# Mutations in a minibinder against a cupin domain-containing protein

The starting design is a 64-residue minibinder that rests mainly through helices 1 and 3 on a cupin domain-containing protein from Alphaproteobacteria.

Target sequence: MARTMRRGEARVLDLPGRIATEVASAATGASSSTVRLVEIAPGTTSRGPHLHDGFEEVIHVLEGTGVLRTDGGDHPLAPGDTALVPSGERHQTVNTGDVTLALFCVFPVADIRPGTREFESWDSA

Starting binder sequence: MVVTPEAFLLLQKAYLKGPSVDGGVDLDDPAVKELMAKESPETQAIVREYNKQAIARGRARKAQ

Co-folded model of the target and the binder:
């Protein structure tokens, strides 16, 4: 049966310069998807590179400008753009603008935690 | 407050391992305690303080 999530009920991951609001996942009753609204402040230390083993990520830009940094290079991000990050590809979203970079991130699994790896820097393995 | 790269990474690993508490993570969770114990006392203290503030921000959002 369809259901809605109120904004205040979502799991929040509060990190320096970045808020991730998990508006859909197993925690909200999803069986096959995770959706996160990610808001990245300008001019801050960014989350390090990461990858998702076993699933892809789709990133849609709602507001702001930045780059999707990968081992293969930087890809510009502007409002309305959509990026696809394949399974296993290290990436980092970087706010290069002067307003919030707001991203709508979709994962085709209900829990991304088992497949997510975080790296301190691009030089770490 | 200043969050070092080591503390930032520990926070992210904690979010991967432990349950959510408002806007932060339950640092009393056994898997999270194990992660924390591997880091220096300085890194642990930074994470505990940031997480405390993150939980407070999350509670303030819910009260609105």
């Amino acid at each position: 049966m369809a259901r809605t999530m109120r904004r205040g009920e979502a799991r929040v991951l509060d990190l320096p310069g970045r808020i991730a609001t998990e508006v859909a996942s197993a925690a909200t009753g999803a069986s096959s998807s995770t959706v996160r609204l990610v808001e990245i402040a300008p001019g801050t230390t960014s989350r390090g590179p990461h990858l998702h083993d076993g699933f892809e990520e789709v990133i849609h830009v709602l507001e702001g400008t930045g780059v999707l940094r990968t081992d293969g290079g930087d890809h510009p991000l502007a409002p309305g753009d959509t990026a696809l990050v394949p399974s296993g590809e290290r990436h980092q979203t970087v706010n290069t603008g002067d307003v919030t970079l707001a991203l709508f991130c979709v994962f085709p699994v209900a829990d991304i935690r088992p497949g997510t790896r975080e790296f301190e820097s691009w030089d770490s393995a | 407050m200043v969050v070092t790269p080591e503390a930032f990474l520990l926070l992210q690993k904690a979010y991967l391992k432990g349950p959510s508490v408002d806007g932060g993570v339950d640092l009393d969770d056994p898997a999270v305690k194990e992660l924390m114990a591997k880091e220096s006392p300085e890194t642990q203290a930074i994470v505990r303080e940031y997480n405390k503030q993150a939980i407070a921000r999350g509670r303030a959002r819910k009260a609105q």

On binder helix 1, F8, L11, Q12 and Y15 gather around target L15, while binder P5, L9 and L16 lie along the target stretch from R113 to E120. Helix 3 meets target D14 through Y50, A54 and R57. All structures and outcomes are computed rather than measured, with each mutation's effect inferred from how a model rates the predicted interface. Each trial modifies the incumbent, the best design so far.

## Trial 1: K17N

K17N leaves predicted binding about the same and is not kept. Neither lysine nor asparagine at this helix 1 position holds a contact with the target, which may be why the charge is dispensable.

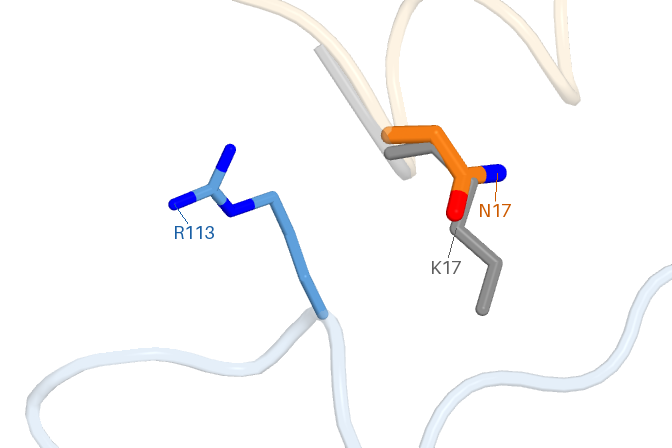
K17N, with the old side chain in gray, the new one in orange and target R113 in blue. Here and below, any dashes link polar atoms that lie close in one sampled model; a bond that most other predictions lack is treated as absent in the text.

## Trial 2: F8E

F8E scores above the starting design and becomes the incumbent. The helix 1 phenylalanine lies against target L15, P16, S46 and R47. Glutamate still touches P16 and S46 and adds a hydrogen bond to the R47 backbone, although binder Q12 loses its hydrogen bond to target E118. A polar group may suit this target loop better than a ring.

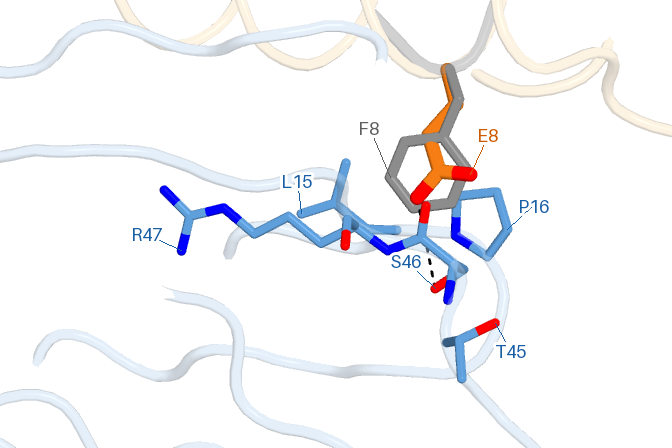
F8E with target L15, P16, S46 and R47.

## Trial 3: R61L

R61L is predicted to be harmful and is dropped. The helix 3 arginine only grazes target V12 and D14, and leucine engages neither, though binder Y15 gains contact with D14. Losing a positive charge near that aspartate is a plausible cost.

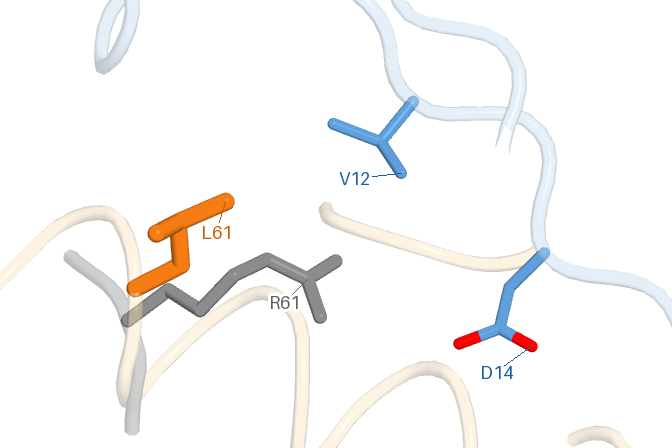
R61L with target V12 and D14.

## Trial 4: Q12E

Q12E scores level with the incumbent, which stays. Glutamate retains the packing against target L15, R47 and E118 and forms salt bridges with R18 and R47. It also places a negative charge near E118, so attraction and repulsion may cancel.

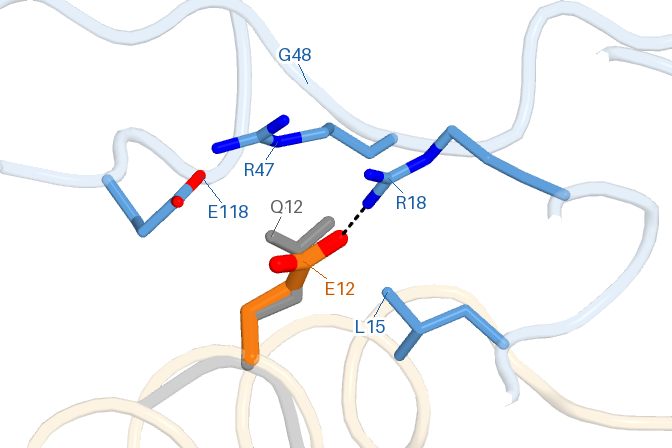
Q12E with target L15, R18, R47 and E118.

## Trial 5: L16D

Predicted binding is stronger with L16D, which is carried forward. The helix 1 leucine touches target R113 and T116, whereas aspartate touches T116 and the like-charged E118. Binder K13 and Y15 gain contact with target E118 and D14, respectively, while binder E8 leaves target S46 and binder G23 loses its backbone bond to D14. These mixed changes do not clearly explain the gain.

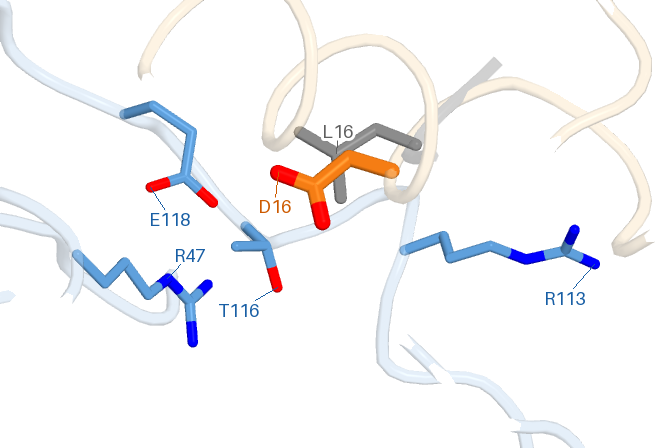
L16D with target R113, T116 and E118.

## Trial 6: Y50H

Y50H underperforms in silico and is discarded. The helix 3 tyrosine covers target D14, L15 and P16, hydrogen bonding to D14 and the L15 backbone. Histidine bonds to the D14 backbone instead and packs only against L15 and P16. The smaller, more polar ring probably covers this patch less well.

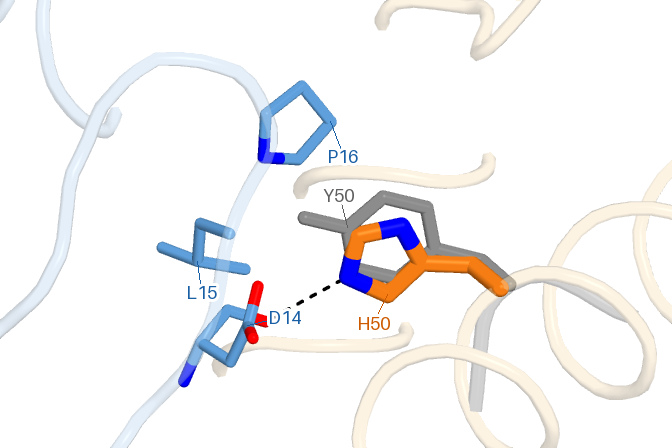
Y50H with target D14, L15 and P16.

## Trial 7: K13Q

With K13Q the design is less likely to bind, by the model, so lysine stays. This helix 1 position trades contact with target E118 for R113, and the binder moves: its P5 settles on target E118, F119 and E120, while its L9 and Q12 release target E120 and R47. The lysine's charge may help beside the acidic E118.

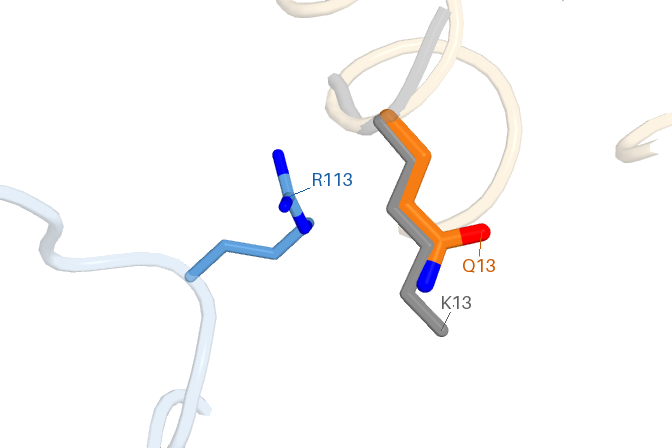
K13Q near target R113, with the old binder overlaid on the new pose.

## Trial 8: Y50H/A60R

Y50H/A60R scores far below the incumbent and is rejected. H50 again gives up packing on target D14, and the binder shifts much as in trial 7. Because Y50H alone costs less, A60R appears to add to the penalty. Neither residue at position 60 on helix 3 engages the target, so direct contacts do not explain why.

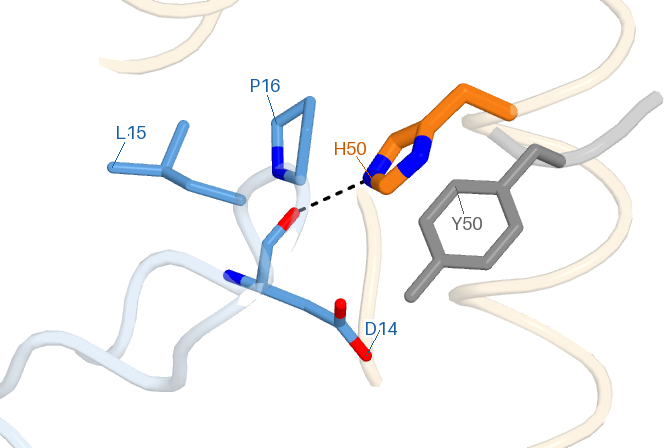
Y50H from the double mutant, with target D14, L15 and P16.

## Trial 9: V3Y

V3Y makes predicted binding much weaker and is not retained. Both residues in this N-terminal loop touch target P16, but with tyrosine the binder repositions and its Q12 loses target R47. The larger side chain may be hard to accommodate here.

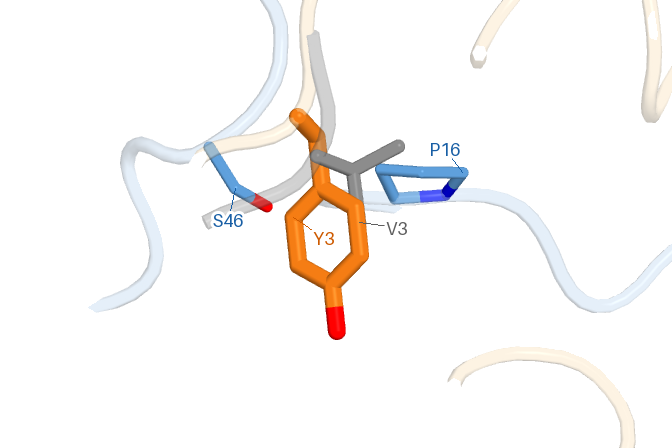
V3Y near target P16 and S46, with the old binder overlaid on the new pose.

## Trial 10: Q12E

Q12E, now added to F8E/L16D, outperforms the incumbent in silico and replaces it. In a shifted pose, the side chain leaves target R47 and E118, stays on L15, and forms salt bridges with R18, R36 and R113. A backbone hydrogen bond also links it to R113, and binder P5 gains target E118, F119 and E120.

Only L16D separates this design from that of trial 4, so the value of E12 depends on position 16. The aspartate may favor a pose in which E12 reaches the arginine cluster.

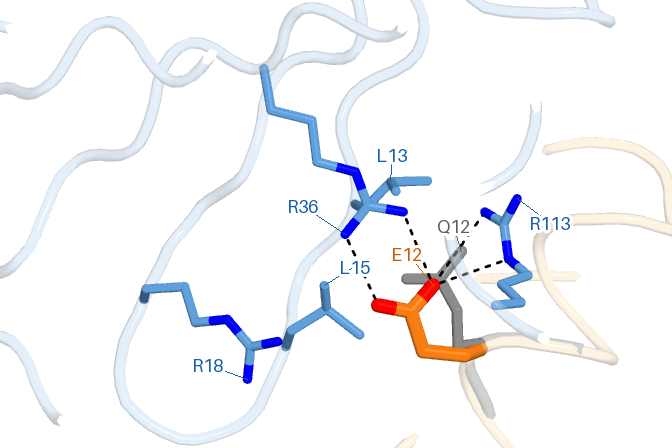
Q12E with target L15, R18, R36 and R113, the old binder overlaid on the new pose.

## Trial 11: Y50H

On the new incumbent, Y50H is again predicted to be harmful and is set aside. Histidine loses the same packing on target D14 and the hydrogen bond to the L15 backbone, suggesting that this site's preference survives the change of pose.

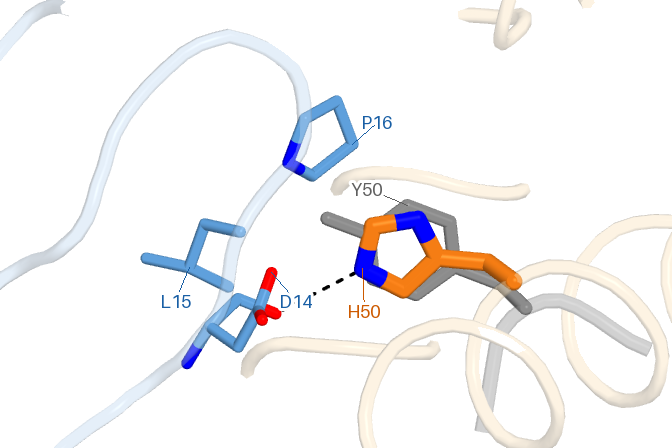
Y50H beside target D14, L15 and P16.

## Trial 12: V21I/Y50H

V21I/Y50H scores below the incumbent, and neither mutation is kept. Binder loop position 21 has no lasting target contact as valine or isoleucine, and H50 behaves as before. The outcome resembles Y50H alone, so V21I offers no evident rescue.

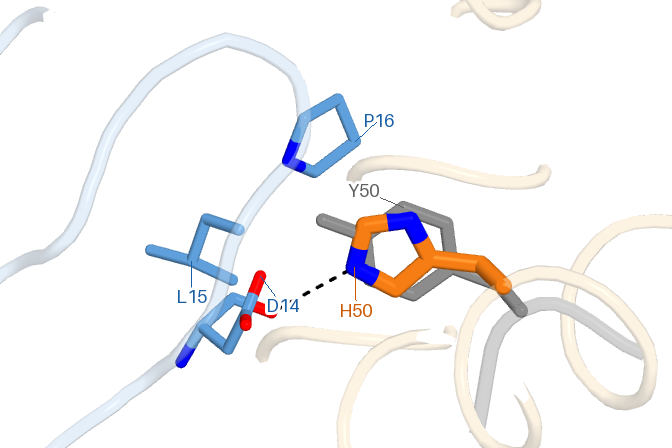
Y50H from this pair, with target D14, L15 and P16.

## Trial 13: V3Y

V3Y underperforms in silico on this background too, though less severely, and valine stays. Tyrosine keeps target P16 and also reaches S46. No lost contact explains the decline, but excess bulk remains a possible cause.

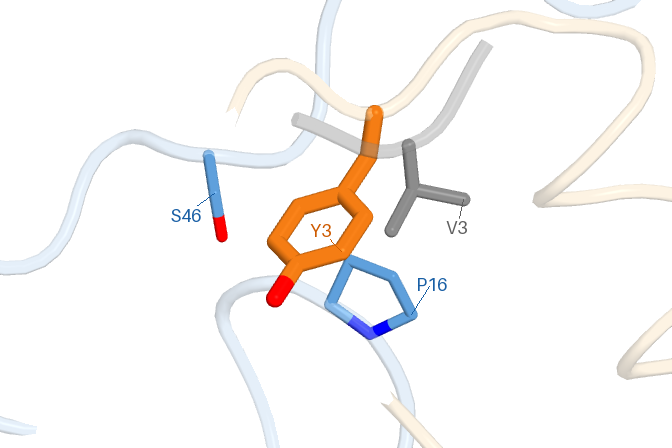
V3Y with target P16 and S46.

## Trial 14: D29S/I46F

D29S/I46F is more likely to bind, by the model, and becomes the incumbent. Binder loop position 29 stays out of contact, while F46 on helix 3 brushes target P16, which isoleucine does not. Binder V2 gains target E120, and binder V3 forms a backbone-to-backbone hydrogen bond with target S46. Binder E8 loses target P16 and R47, and binder L11 loses target L15. The benefit may be indirect and cannot be assigned to either mutation alone.

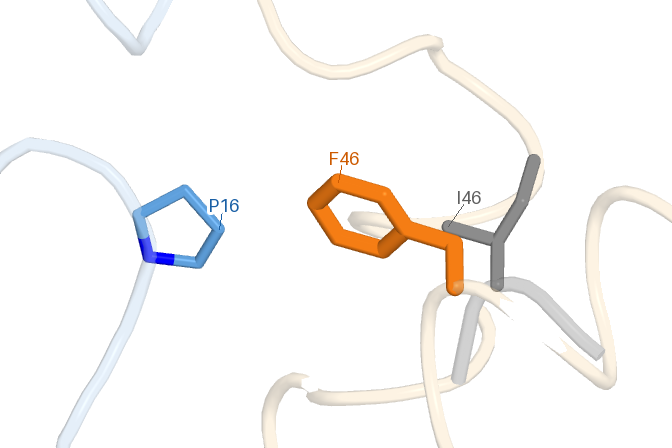
I46F with target P16.

## Trial 15: E12R

Predicted binding is far weaker with E12R, so glutamate remains. Reversing the charge removes the salt bridges to target R18, R36 and R113. The binder moves, and its arginine pairs with target E118 while lying near the like-charged R47. That pairing apparently cannot replace the arginine cluster.

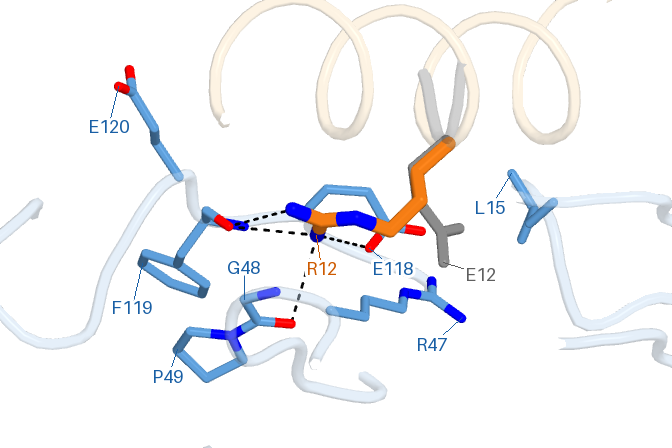
E12R with target L15, R47, E118 and F119, the old binder overlaid on the new pose.

## Trial 16: Y15D

Y15D is predicted to be very harmful and is dropped. The helix 1 tyrosine lies across target L13, D14 and L15 and hydrogen bonds to the D14 backbone. Aspartate keeps L13 and gains a salt bridge with target R11, but loses D14 and L15 as the pose changes. Covering this strand seems to matter more than the added charge pair.

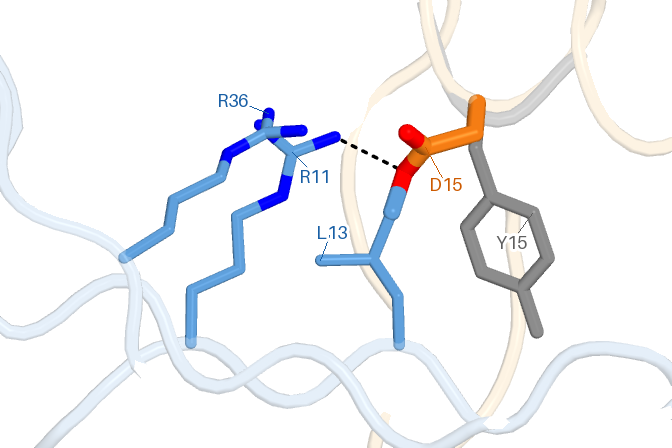
Y15D with target R11, L13 and R36, the old binder overlaid on the new pose.

## Trial 17: Y50F

Y50F is predicted to be harmless but brings no gain, and the incumbent stands. Phenylalanine lacks the tyrosine's hydrogen bonds yet still covers target D14, L15 and P16. Together with the histidine results, this suggests that ring packing matters more than the hydroxyl.

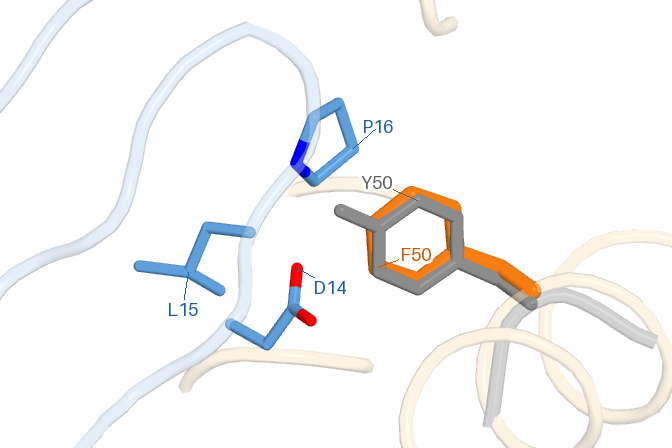
Y50F with target D14, L15 and P16.

## Trial 18: E12V

E12V scores far below the incumbent and is discarded. Valine touches target L15 and E118 in an altered pose, without the salt bridges to R18, R36 and R113. Since a neutral residue fares about as poorly as arginine, loss of the carboxylate is the likely common cause.

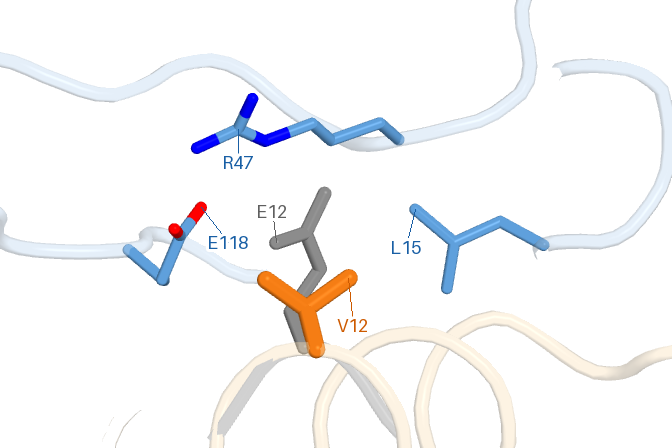
E12V with target L15, R47 and E118, the old binder overlaid on the new pose.

## Trial 19: D16N

D16N greatly underperforms in silico and is not kept. In the incumbent, binder D16 forms a salt bridge with target R113 despite the nearby D111. Asparagine instead hydrogen bonds to target E118, and the binder shifts, returning its E12 to target R47. The side chains are similar in size, so the charge probably helps hold the pose.

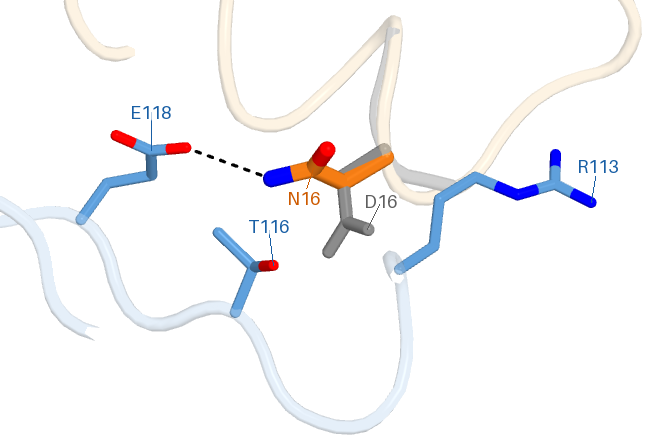
D16N with target R113, T116 and E118, the old binder overlaid on the new pose.

## Final design: F8E/Q12E/L16D/D29S/I46F

The best design is the one from trial 14. It scores far above the start, and its interface is predicted with confidence.

Final binder sequence: MVVTPEAELLLEKAYDKGPSVDGGVDLDSPAVKELMAKESPETQAFVREYNKQAIARGRARKAQ

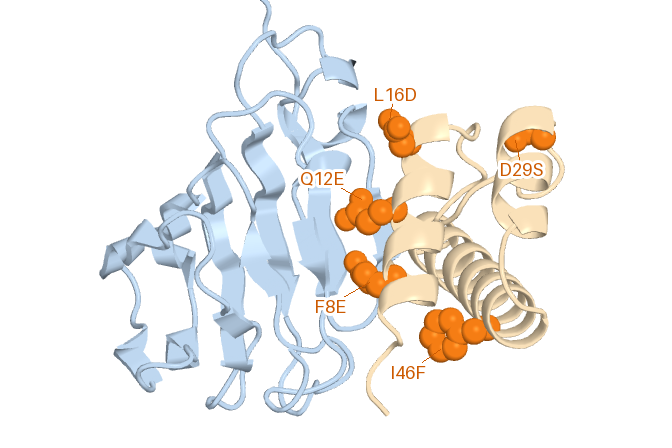
The final complex, with the target in pale blue, the binder in pale orange and the side chains that differ from the start as orange spheres.

## What the target wants from a binder

The predictions favor an acidic face on binder helix 1 directed at the target's arginines. Binder E12 engages target R18, R36 and R113, flanked by binder E8 at R18 and binder D16 at R113. Positions 12 and 16 are best considered together, since glutamate at 12 helps only once aspartate is at 16.

They also favor aromatic rings over target residues L13 to P16: tyrosine at binder position 15, and tyrosine or phenylalanine at 50. At the edges, they prefer valine to tyrosine at binder position 3, and they support D29S/I46F as a pair. Binder P5 against target E118 to E120, S20 at target R11 and R57 at target D14 also belong to the modelled interface, though no trial tests them.

The predictions argue against removing the negative charge at binder position 12 or 16, or replacing the aromatic residues with aspartate at 15 or histidine at 50. K13Q, R61L and, alongside Y50H, A60R are also unfavorable where tried, so a position with little target contact is not necessarily free to change.